A tyrosine on one helix of the target sits where a patch of leucine, isoleucine and phenylalanine side chains meets a group of acidic residues. The target is bacterial DNA polymerase III subunit beta, possibly a single domain of it, and the binder is a 63-residue minibinder. Every structure and every effect on binding described here is computed, and none is measured.

Target sequence: MSRIESLKLKLRHEMPYISSKYGVSNLELFGSYVHNEQRESSDLDILVEFGKTIDLFAYIELENYLSDVLGIKVDLVLKDTLKPRIRESILREAIPI

Starting binder: RKLTFPEKREELKEDIKEFKEENGYYFDFIELMSYLIEKNGVITLEEYKEYKKIVIKILLELQ

A model of the two together, with the target as the first chain:
């Protein structure tokens, strides 16, 4: 199983929990890990959408939780906060979990 | 607009204060980030990531 496929499976397994607790409605992977250009120090870029409000502490807790589960530093990027050009660029390369 | 760390920090503090005054104690982190991104003209993904780190740091300090 490839690295990216392993990460997708772990994230899919977590979806019921993080959807219920944090309101996550969608996750997609992008960046260096999708292009197989990652280094040992590379963060895992995850594009996130929420179906409900989230406060600062819950957001930090979620990012840390996913980092722990995956064993890689996770960088959650809020899809809805991105300007259209950046969002479209990311979506062209993003893969669903 | 040029985004340097000292300018970003002080400007962000003022912007966050304005947001809290308009929206109250309870605010959605997504709404805050959207407000700040739009107001400060964050353009690239790298700027977004740096900006997010600074915003989180300020919010934790203001607790």
């Amino acid at each position: 199983m490839s690295r990216i496929e392993s990460l997708k499976l772990k994230l899919r397994h977590e979806m019921p929990y993080i959807s219920s607790k944090y309101g996550v409605s969608n996750l997609e992977l992008f960046g260096s890990y999708v292009h197989n250009e990652q280094r040992e120090s590379s963060d895992l870029d995850i594009l996130v959408e929420f179906g409900k409000t989230i406060d600062l502490f819950a957001y930090i807790e979620l990012e840390n939780y996913l980092s722990d589960v995956l064993g890689i530093k996770v960088d959650l990027v809020l899809k809805d906060t991105l300007k259209p050009r950046i969002r479209e660029s990311i979506l062209r390369e993003a893969i669903p979990i | 607009r040029k985004l340097t760390f000292p300018e970003k920090r002080e400007e962000l503090k003022e912007d966050i204060k304005e947001f809290k005054e308009e929206n109250g104690y309870y605010f959605d982190f997504i709404e805050l980030m959207s407000y700040l991104i739009e107001k400060n003209g964050v353009i690239t993904l790298e700027e977004y990531k740096e900006y997010k780190k600074i915003v989180i740091k300020i919010l934790l300090e203001l607790q």

The binder meets the site mainly through its second and third helices. Each round modifies the incumbent, the best design so far.

Round 1 makes the replacement K52Y in the binder's third helix. The lysine lies against that tyrosine, target Y59, hydrogen-bonds to it and to the L76 backbone, and forms salt bridges with target E63 and D75. The variant scores level with the starting design, which stays. Y52 still rests on Y59 and hydrogen-bonds to E63, while binder contacts with target T81 and D75 drop away elsewhere. A long side chain with a polar tip seems able to stand in for the charge.

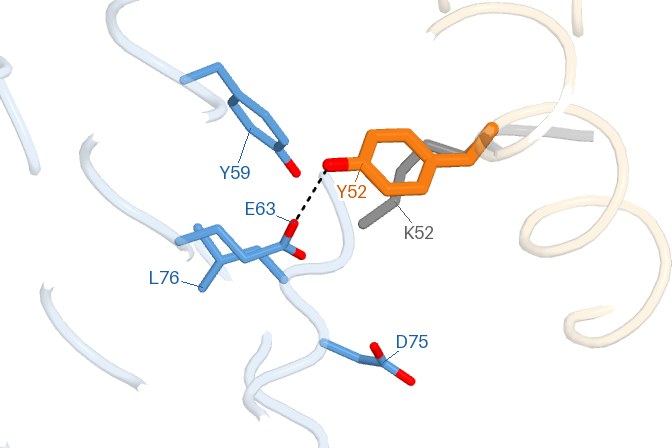
K52Y beside target Y59, E63, D75 and L76, with the old side chain gray, the new one orange and target residues blue. Dashes in these pictures mark polar contacts in a single prediction; the discussion ignores those that don't recur across predictions.

Round 2 tries G41D in a binder loop, where the glycine only grazes target K83. The design comes out ahead in the prediction and becomes the incumbent. D41 forms a salt bridge with K83, which probably outweighs the lost contact between binder L60 and target F57.

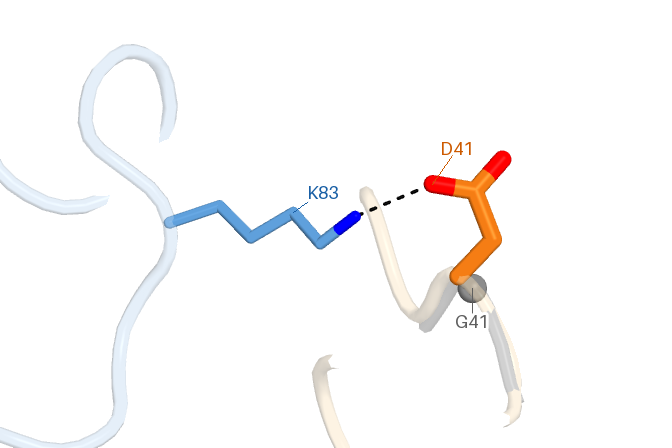
G41D beside target K83.

Round 3 tests D28L, just before the second helix. The aspartate rests against target T53 and hydrogen-bonds to the I54 backbone. The result is a far poorer predicted binder and is discarded. Leucine still touches T53, but its side chain cannot hydrogen-bond, and the backbone bond between binder F29 and target I54 also disappears. The aspartate likely holds these stretches of main chain in register.

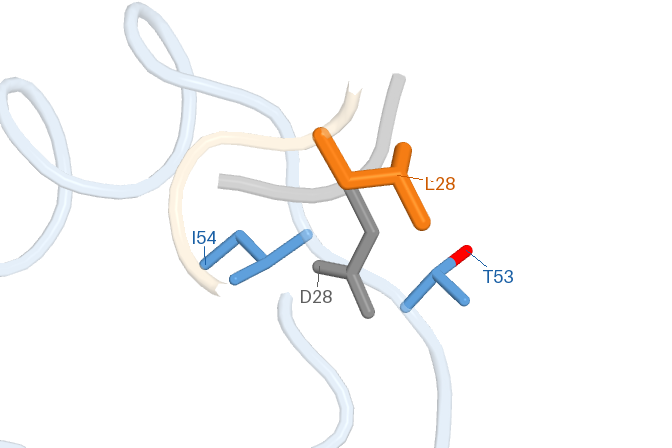
D28L beside target T53 and I54.

Round 4 brings Y48W to the third helix, where the tyrosine contacts target V77 and L82 and hydrogen-bonds to T81 and the L78 backbone. This replacement is predicted to be helpful and is carried forward. Tryptophan keeps the V77, L82 and T81 interactions and trades the backbone bond for packing against L78. Binder L60 regains target F57, while binder K52 loses its hydrogen bond to Y59. The larger ring plausibly covers this nonpolar surface more fully.

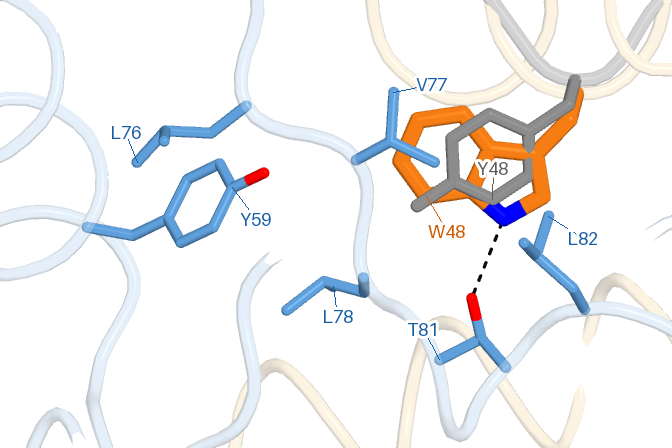
Y48W among target V77, L78, T81 and L82.

In round 5 the replacement is S34A, at a second-helix serine that brushes target D80 and T81. The prediction hardly moves, and the incumbent stands. Alanine makes only a glancing contact with T81, suggesting that the hydroxyl contributes little.

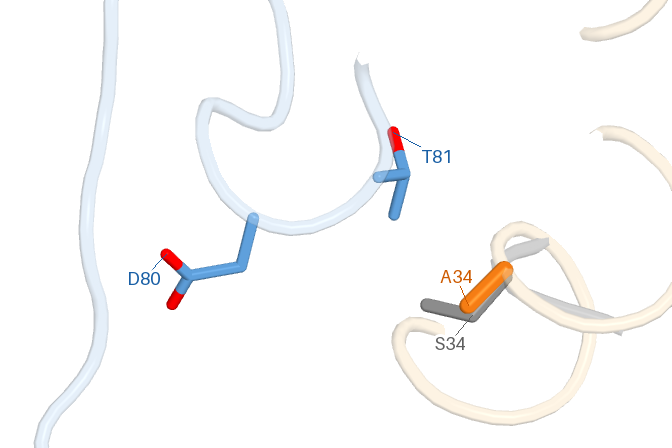
S34A near target D80 and T81.

Round 6 pairs R1N with I30V. Binder R1 has no lasting contact with the target, while I30, in the second helix, leans on target F50 and I54. The pair scores above the incumbent, and both replacements are kept. N1 also stays clear of the target, V30 settles against target L78, and binder K52 recovers its hydrogen bond to Y59. The smaller valine may seat the helix better, but neither replacement is tested alone, so the credit cannot be assigned.

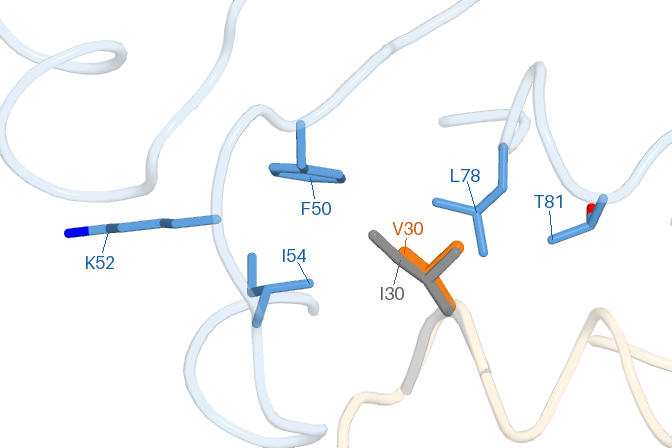
I30V among target F50, I54, L78 and T81.

Round 7 shortens a second-helix side chain with E31D, where the glutamate has no regular partner on the target. The change is expected neither to help nor to hurt and is not adopted. Aspartate keeps the charge and likewise finds no partner.

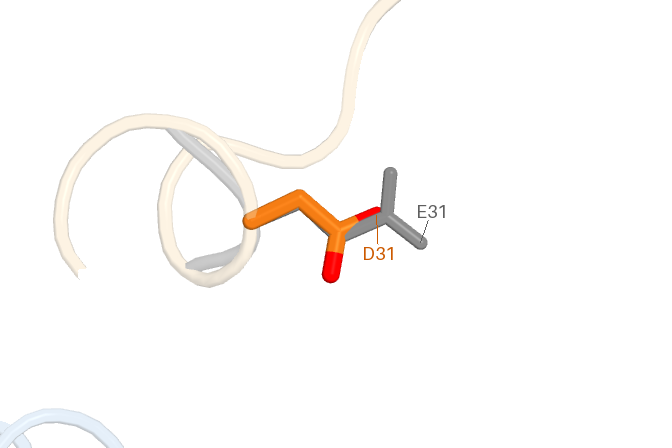
E31D, with no target residue near enough to draw.

Round 8 places I43D in a binder loop, at an isoleucine that skims target I86. It scores about even with the incumbent, so I43 remains. D43 only brushes target K83 and I86, and a salt bridge that the incumbent makes between binder E38 and K83 is lost. Another acid near this lysine apparently adds nothing overall.

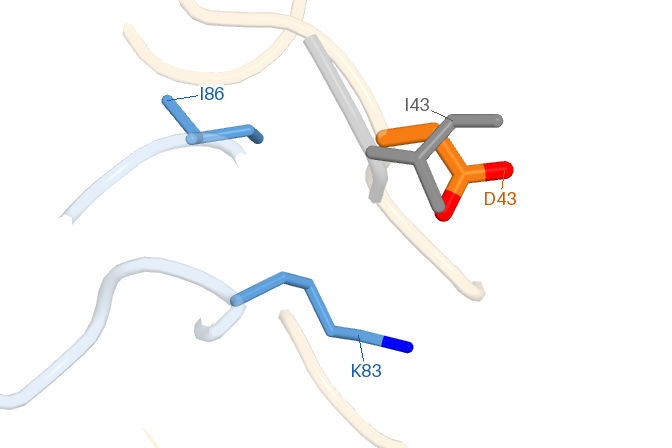
I43D near target K83 and I86.

Round 9 turns to F29I. This second-helix phenylalanine sits against target L56, Y59 and L78, and its backbone hydrogen-bonds to that of I54. The replacement is predicted to be harmless, but does not displace the incumbent. Isoleucine preserves the backbone bond and contacts target I54, D55 and Y59, while binder K52 loses its hydrogen bond to Y59. The main-chain pairing may matter more than the exact shape of the nonpolar side chain.

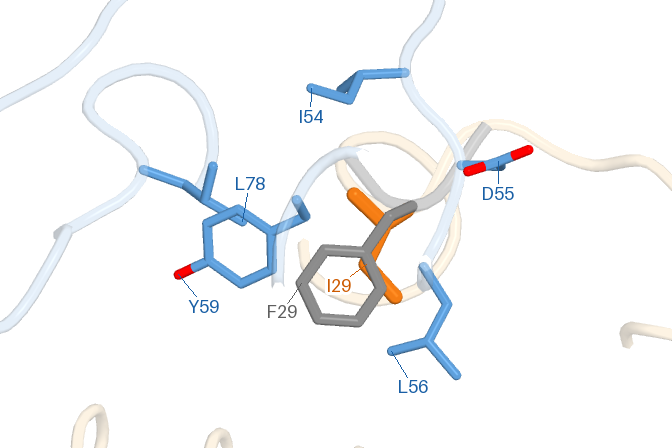
F29I among target I54, D55, L56, Y59 and L78.

Round 10 applies S34A to the present incumbent, whose serine still lies at the fringe of target D80 and T81. The two designs score alike, and serine stays. Alanine now sits properly against T81, though the contact seems too minor to matter.

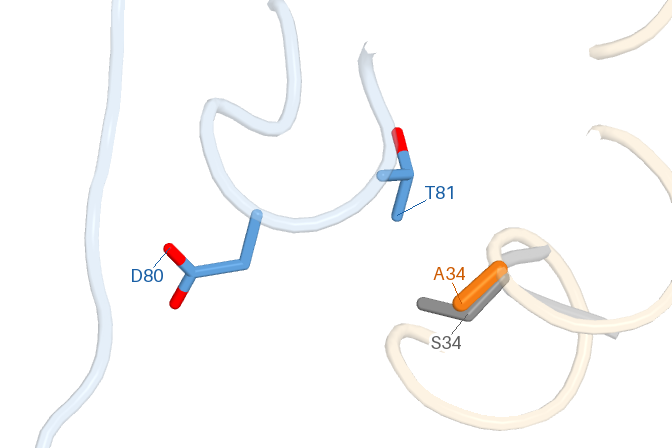
S34A beside target D80 and T81.

Round 11 tries V30T, at the valine that rests on target L78. It comes out neither ahead nor behind in the prediction, and V30 is retained. Threonine makes only faint contact with target F50, I54, L78 and T81, and the hydrogen bond from binder K52 to Y59 lapses. Its valine-like shape may explain why the added polarity is tolerated.

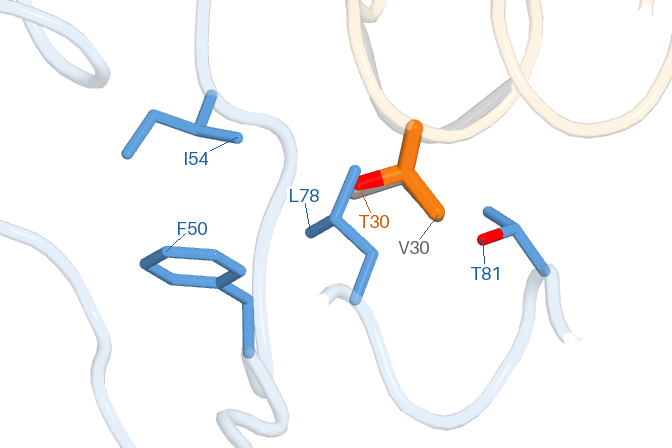
V30T among target F50, I54, L78 and T81.

Round 12 makes Y35H, at a second-helix position without a persistent target contact. The variant is an equally good predicted binder and is left aside. Histidine does not engage the target either, as expected for a position outside the interface.

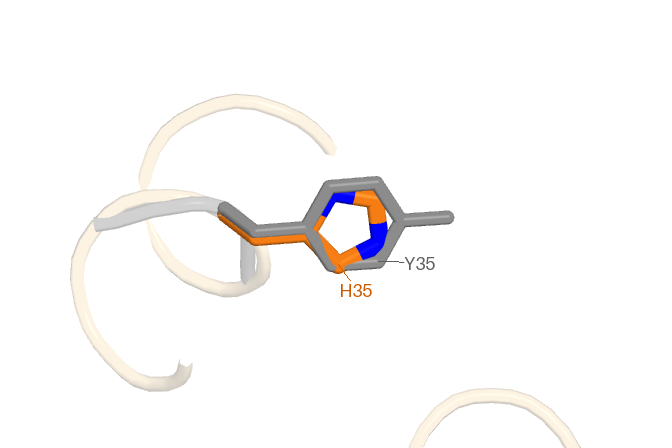
Y35H, with no target residue within drawing range.

Round 13 introduces L45K in the third helix, where leucine nestles against target F30, V77 and I90. The variant scores below the incumbent and is dropped. Lysine keeps only I90 of these and forms a salt bridge with target E93. Binder F29 gains packing against target I54, but binder K49 loses its salt bridge with D75. The new ion pair probably cannot repay the lost nonpolar cover and the disturbed neighbor.

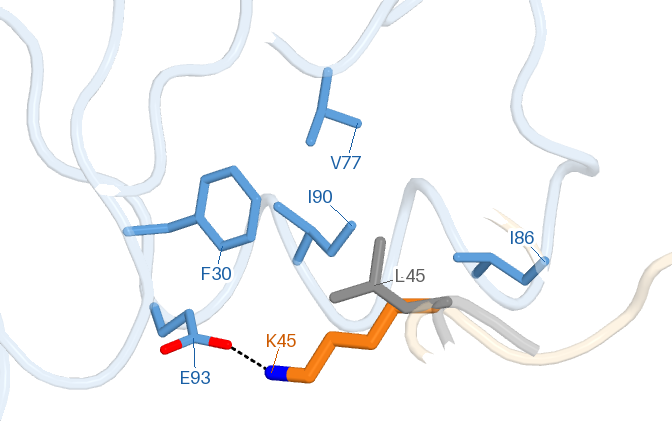
L45K among target F30, V77, I86, I90 and E93.

Round 14 tests I37D, at a second-helix isoleucine in light contact with target T81 and K83. It comes out far behind in the prediction and is rejected. D37 gains a salt bridge and a backbone hydrogen bond with K83, and binder V42 adds a backbone bond to the same residue, while binder E38 loses its salt bridge there. These contacts do not explain so large a drop. One possibility is that isoleucine supports the binder's own fold, whereas aspartate suits helices poorly and is costly to bury.

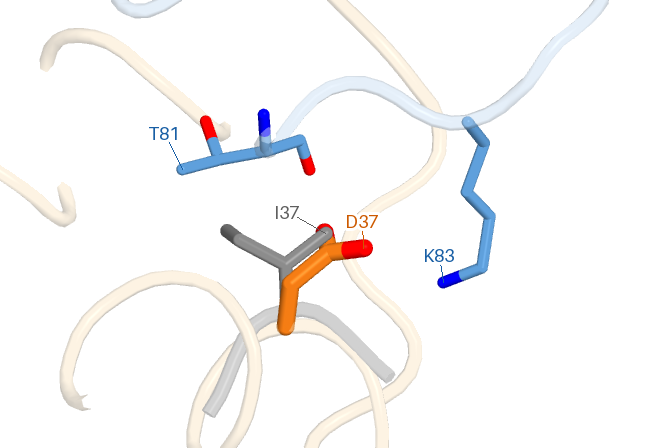
I37D beside target T81 and K83.

Round 15 alters the binder's C-terminus with Q63Y, where glutamine lies against target F57. No real difference is predicted, so Q63 stays. Tyrosine reaches both L56 and F57 of the target, and binder I37 and L60 pick up target T81 and I60, respectively. Extra contact at a possibly mobile chain end may be worth little.

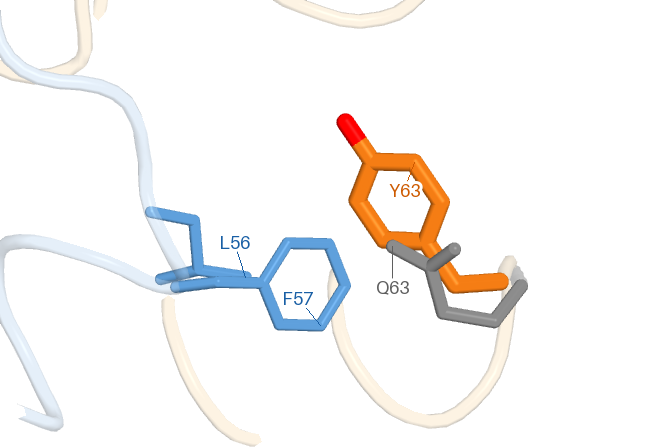
Q63Y beside target L56 and F57.

Round 16 tries F29L, at the phenylalanine that touches target L56, Y59 and L78 and pairs with the I54 backbone. It scores on a par with the incumbent, which is kept. Leucine holds the backbone bond and contacts I54 and Y59, while binder V30 loses target L78. As with isoleucine, a different nonpolar shape appears acceptable with the main chain in place.

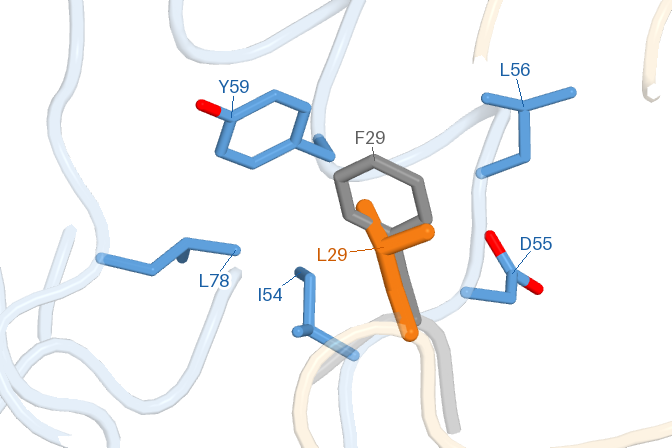
F29L among target I54, D55, L56, Y59 and L78.

Round 17 combines S34I and I56F. The serine lightly touches target D80 and T81, and binder I56, in the third helix, meets target L56. Together the replacements are expected to hurt, and neither is kept. I34 rests on T81, and F56 spreads across target L56, Y59 and I60. Binder F29 gains target D55, but binder K52 loses both its packing and its hydrogen bond with Y59. The ring may crowd the lysine aside, although an effect of I34 cannot be excluded.

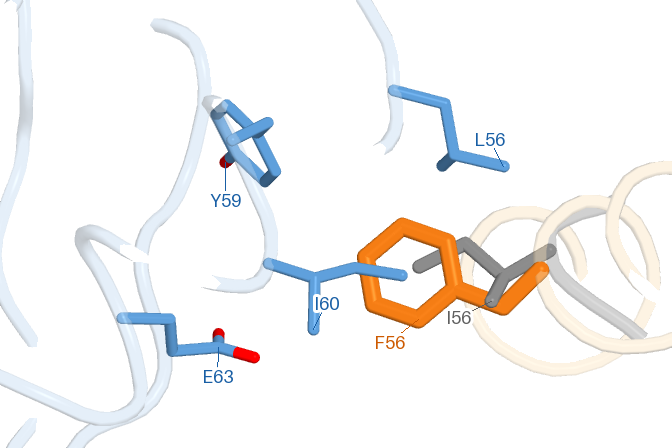
I56F among target L56, Y59, I60 and E63.

Round 18 makes K52V, at the binder lysine that links target Y59, E63, D75 and the L76 backbone. The variant is a poorer predicted binder, so lysine remains. Valine holds no steady contact with the target. Binder F29 gains packing against target I54 and D55, while V30 loses L78. Since tyrosine is tolerated here, the likely problem is lost reach and polar bonding more than lost charge alone.

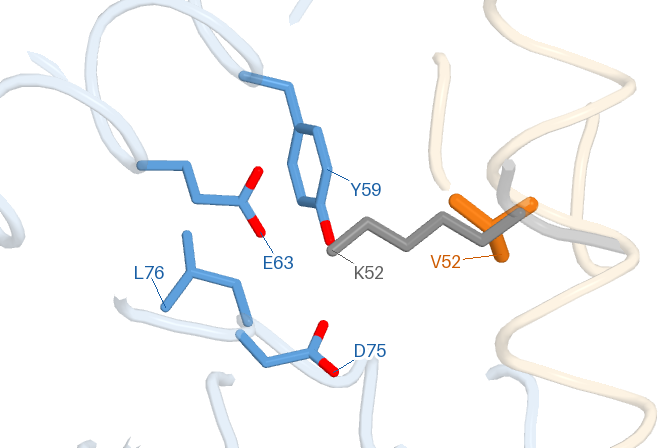
K52V beside target Y59, E63, D75 and L76.

Round 19 joins E38Y with L45W. Binder E38 forms a salt bridge with target K83, and L45 covers target F30, V77 and I90. The combination is predicted to be harmful and is not taken up. Y38 lies against K83 without the ion pair, W45 touches the same residues as leucine, and binder K49 loses its salt bridges with target D45 and D75. The tryptophan's bulk may displace K49, but the missing acid could also be responsible.

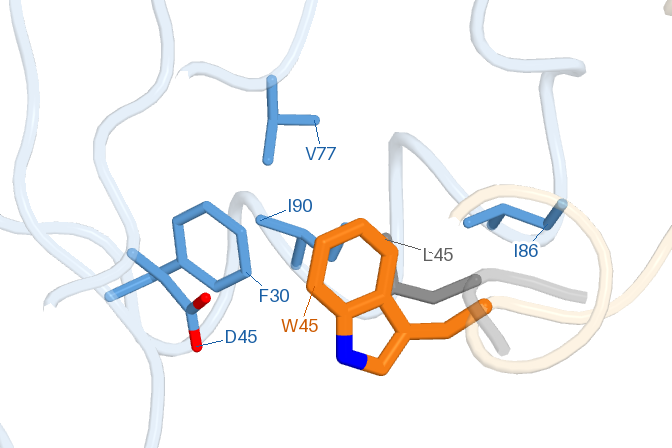
L45W among target F30, D45, V77, I86 and I90.

The best design overall is the incumbent from round 6, which carries R1N, I30V, G41D and Y48W. It is a far better predicted binder than the starting design, and its interface is modelled with confidence.

Final binder: NKLTFPEKREELKEDIKEFKEENGYYFDFVELMSYLIEKNDVITLEEWKEYKKIVIKILLELQ

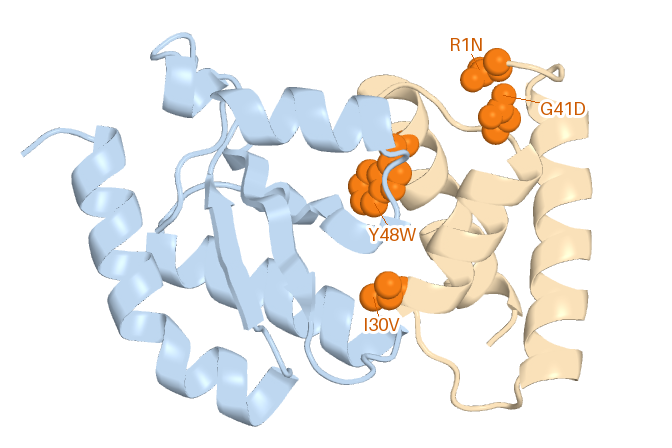
The final complex, with the target pale blue, the binder pale orange and the side chains that differ from the start as orange spheres.

The predictions favor a nonpolar center held by well-placed polar groups. On the binder, that means tryptophan at 48 over target V77, L78 and L82, leucine at 45 against target F30, V77 and I90, and a nonpolar residue at 29, where phenylalanine, isoleucine and leucine fare alike. Valine or threonine serves at 30. Binder M33, I56, L59 and L60 complete the modelled packing, though none is tested alone.

Around that center, the predictions favor aspartate at 28 to secure the target I54 backbone, aspartate at 41 facing target K83, and a long, hydrogen-bonding side chain at 52 that reaches target Y59 and E63. Binder K49 seems worth keeping paired with target D45 and D75. They disfavor leucine at 28 and aspartate at 37 most strongly, and also lysine at 45, a short side chain at 52, and the bulkier pairs S34I with I56F and E38Y with L45W. A new salt bridge appears to help most where it costs no useful hydrophobic side chain.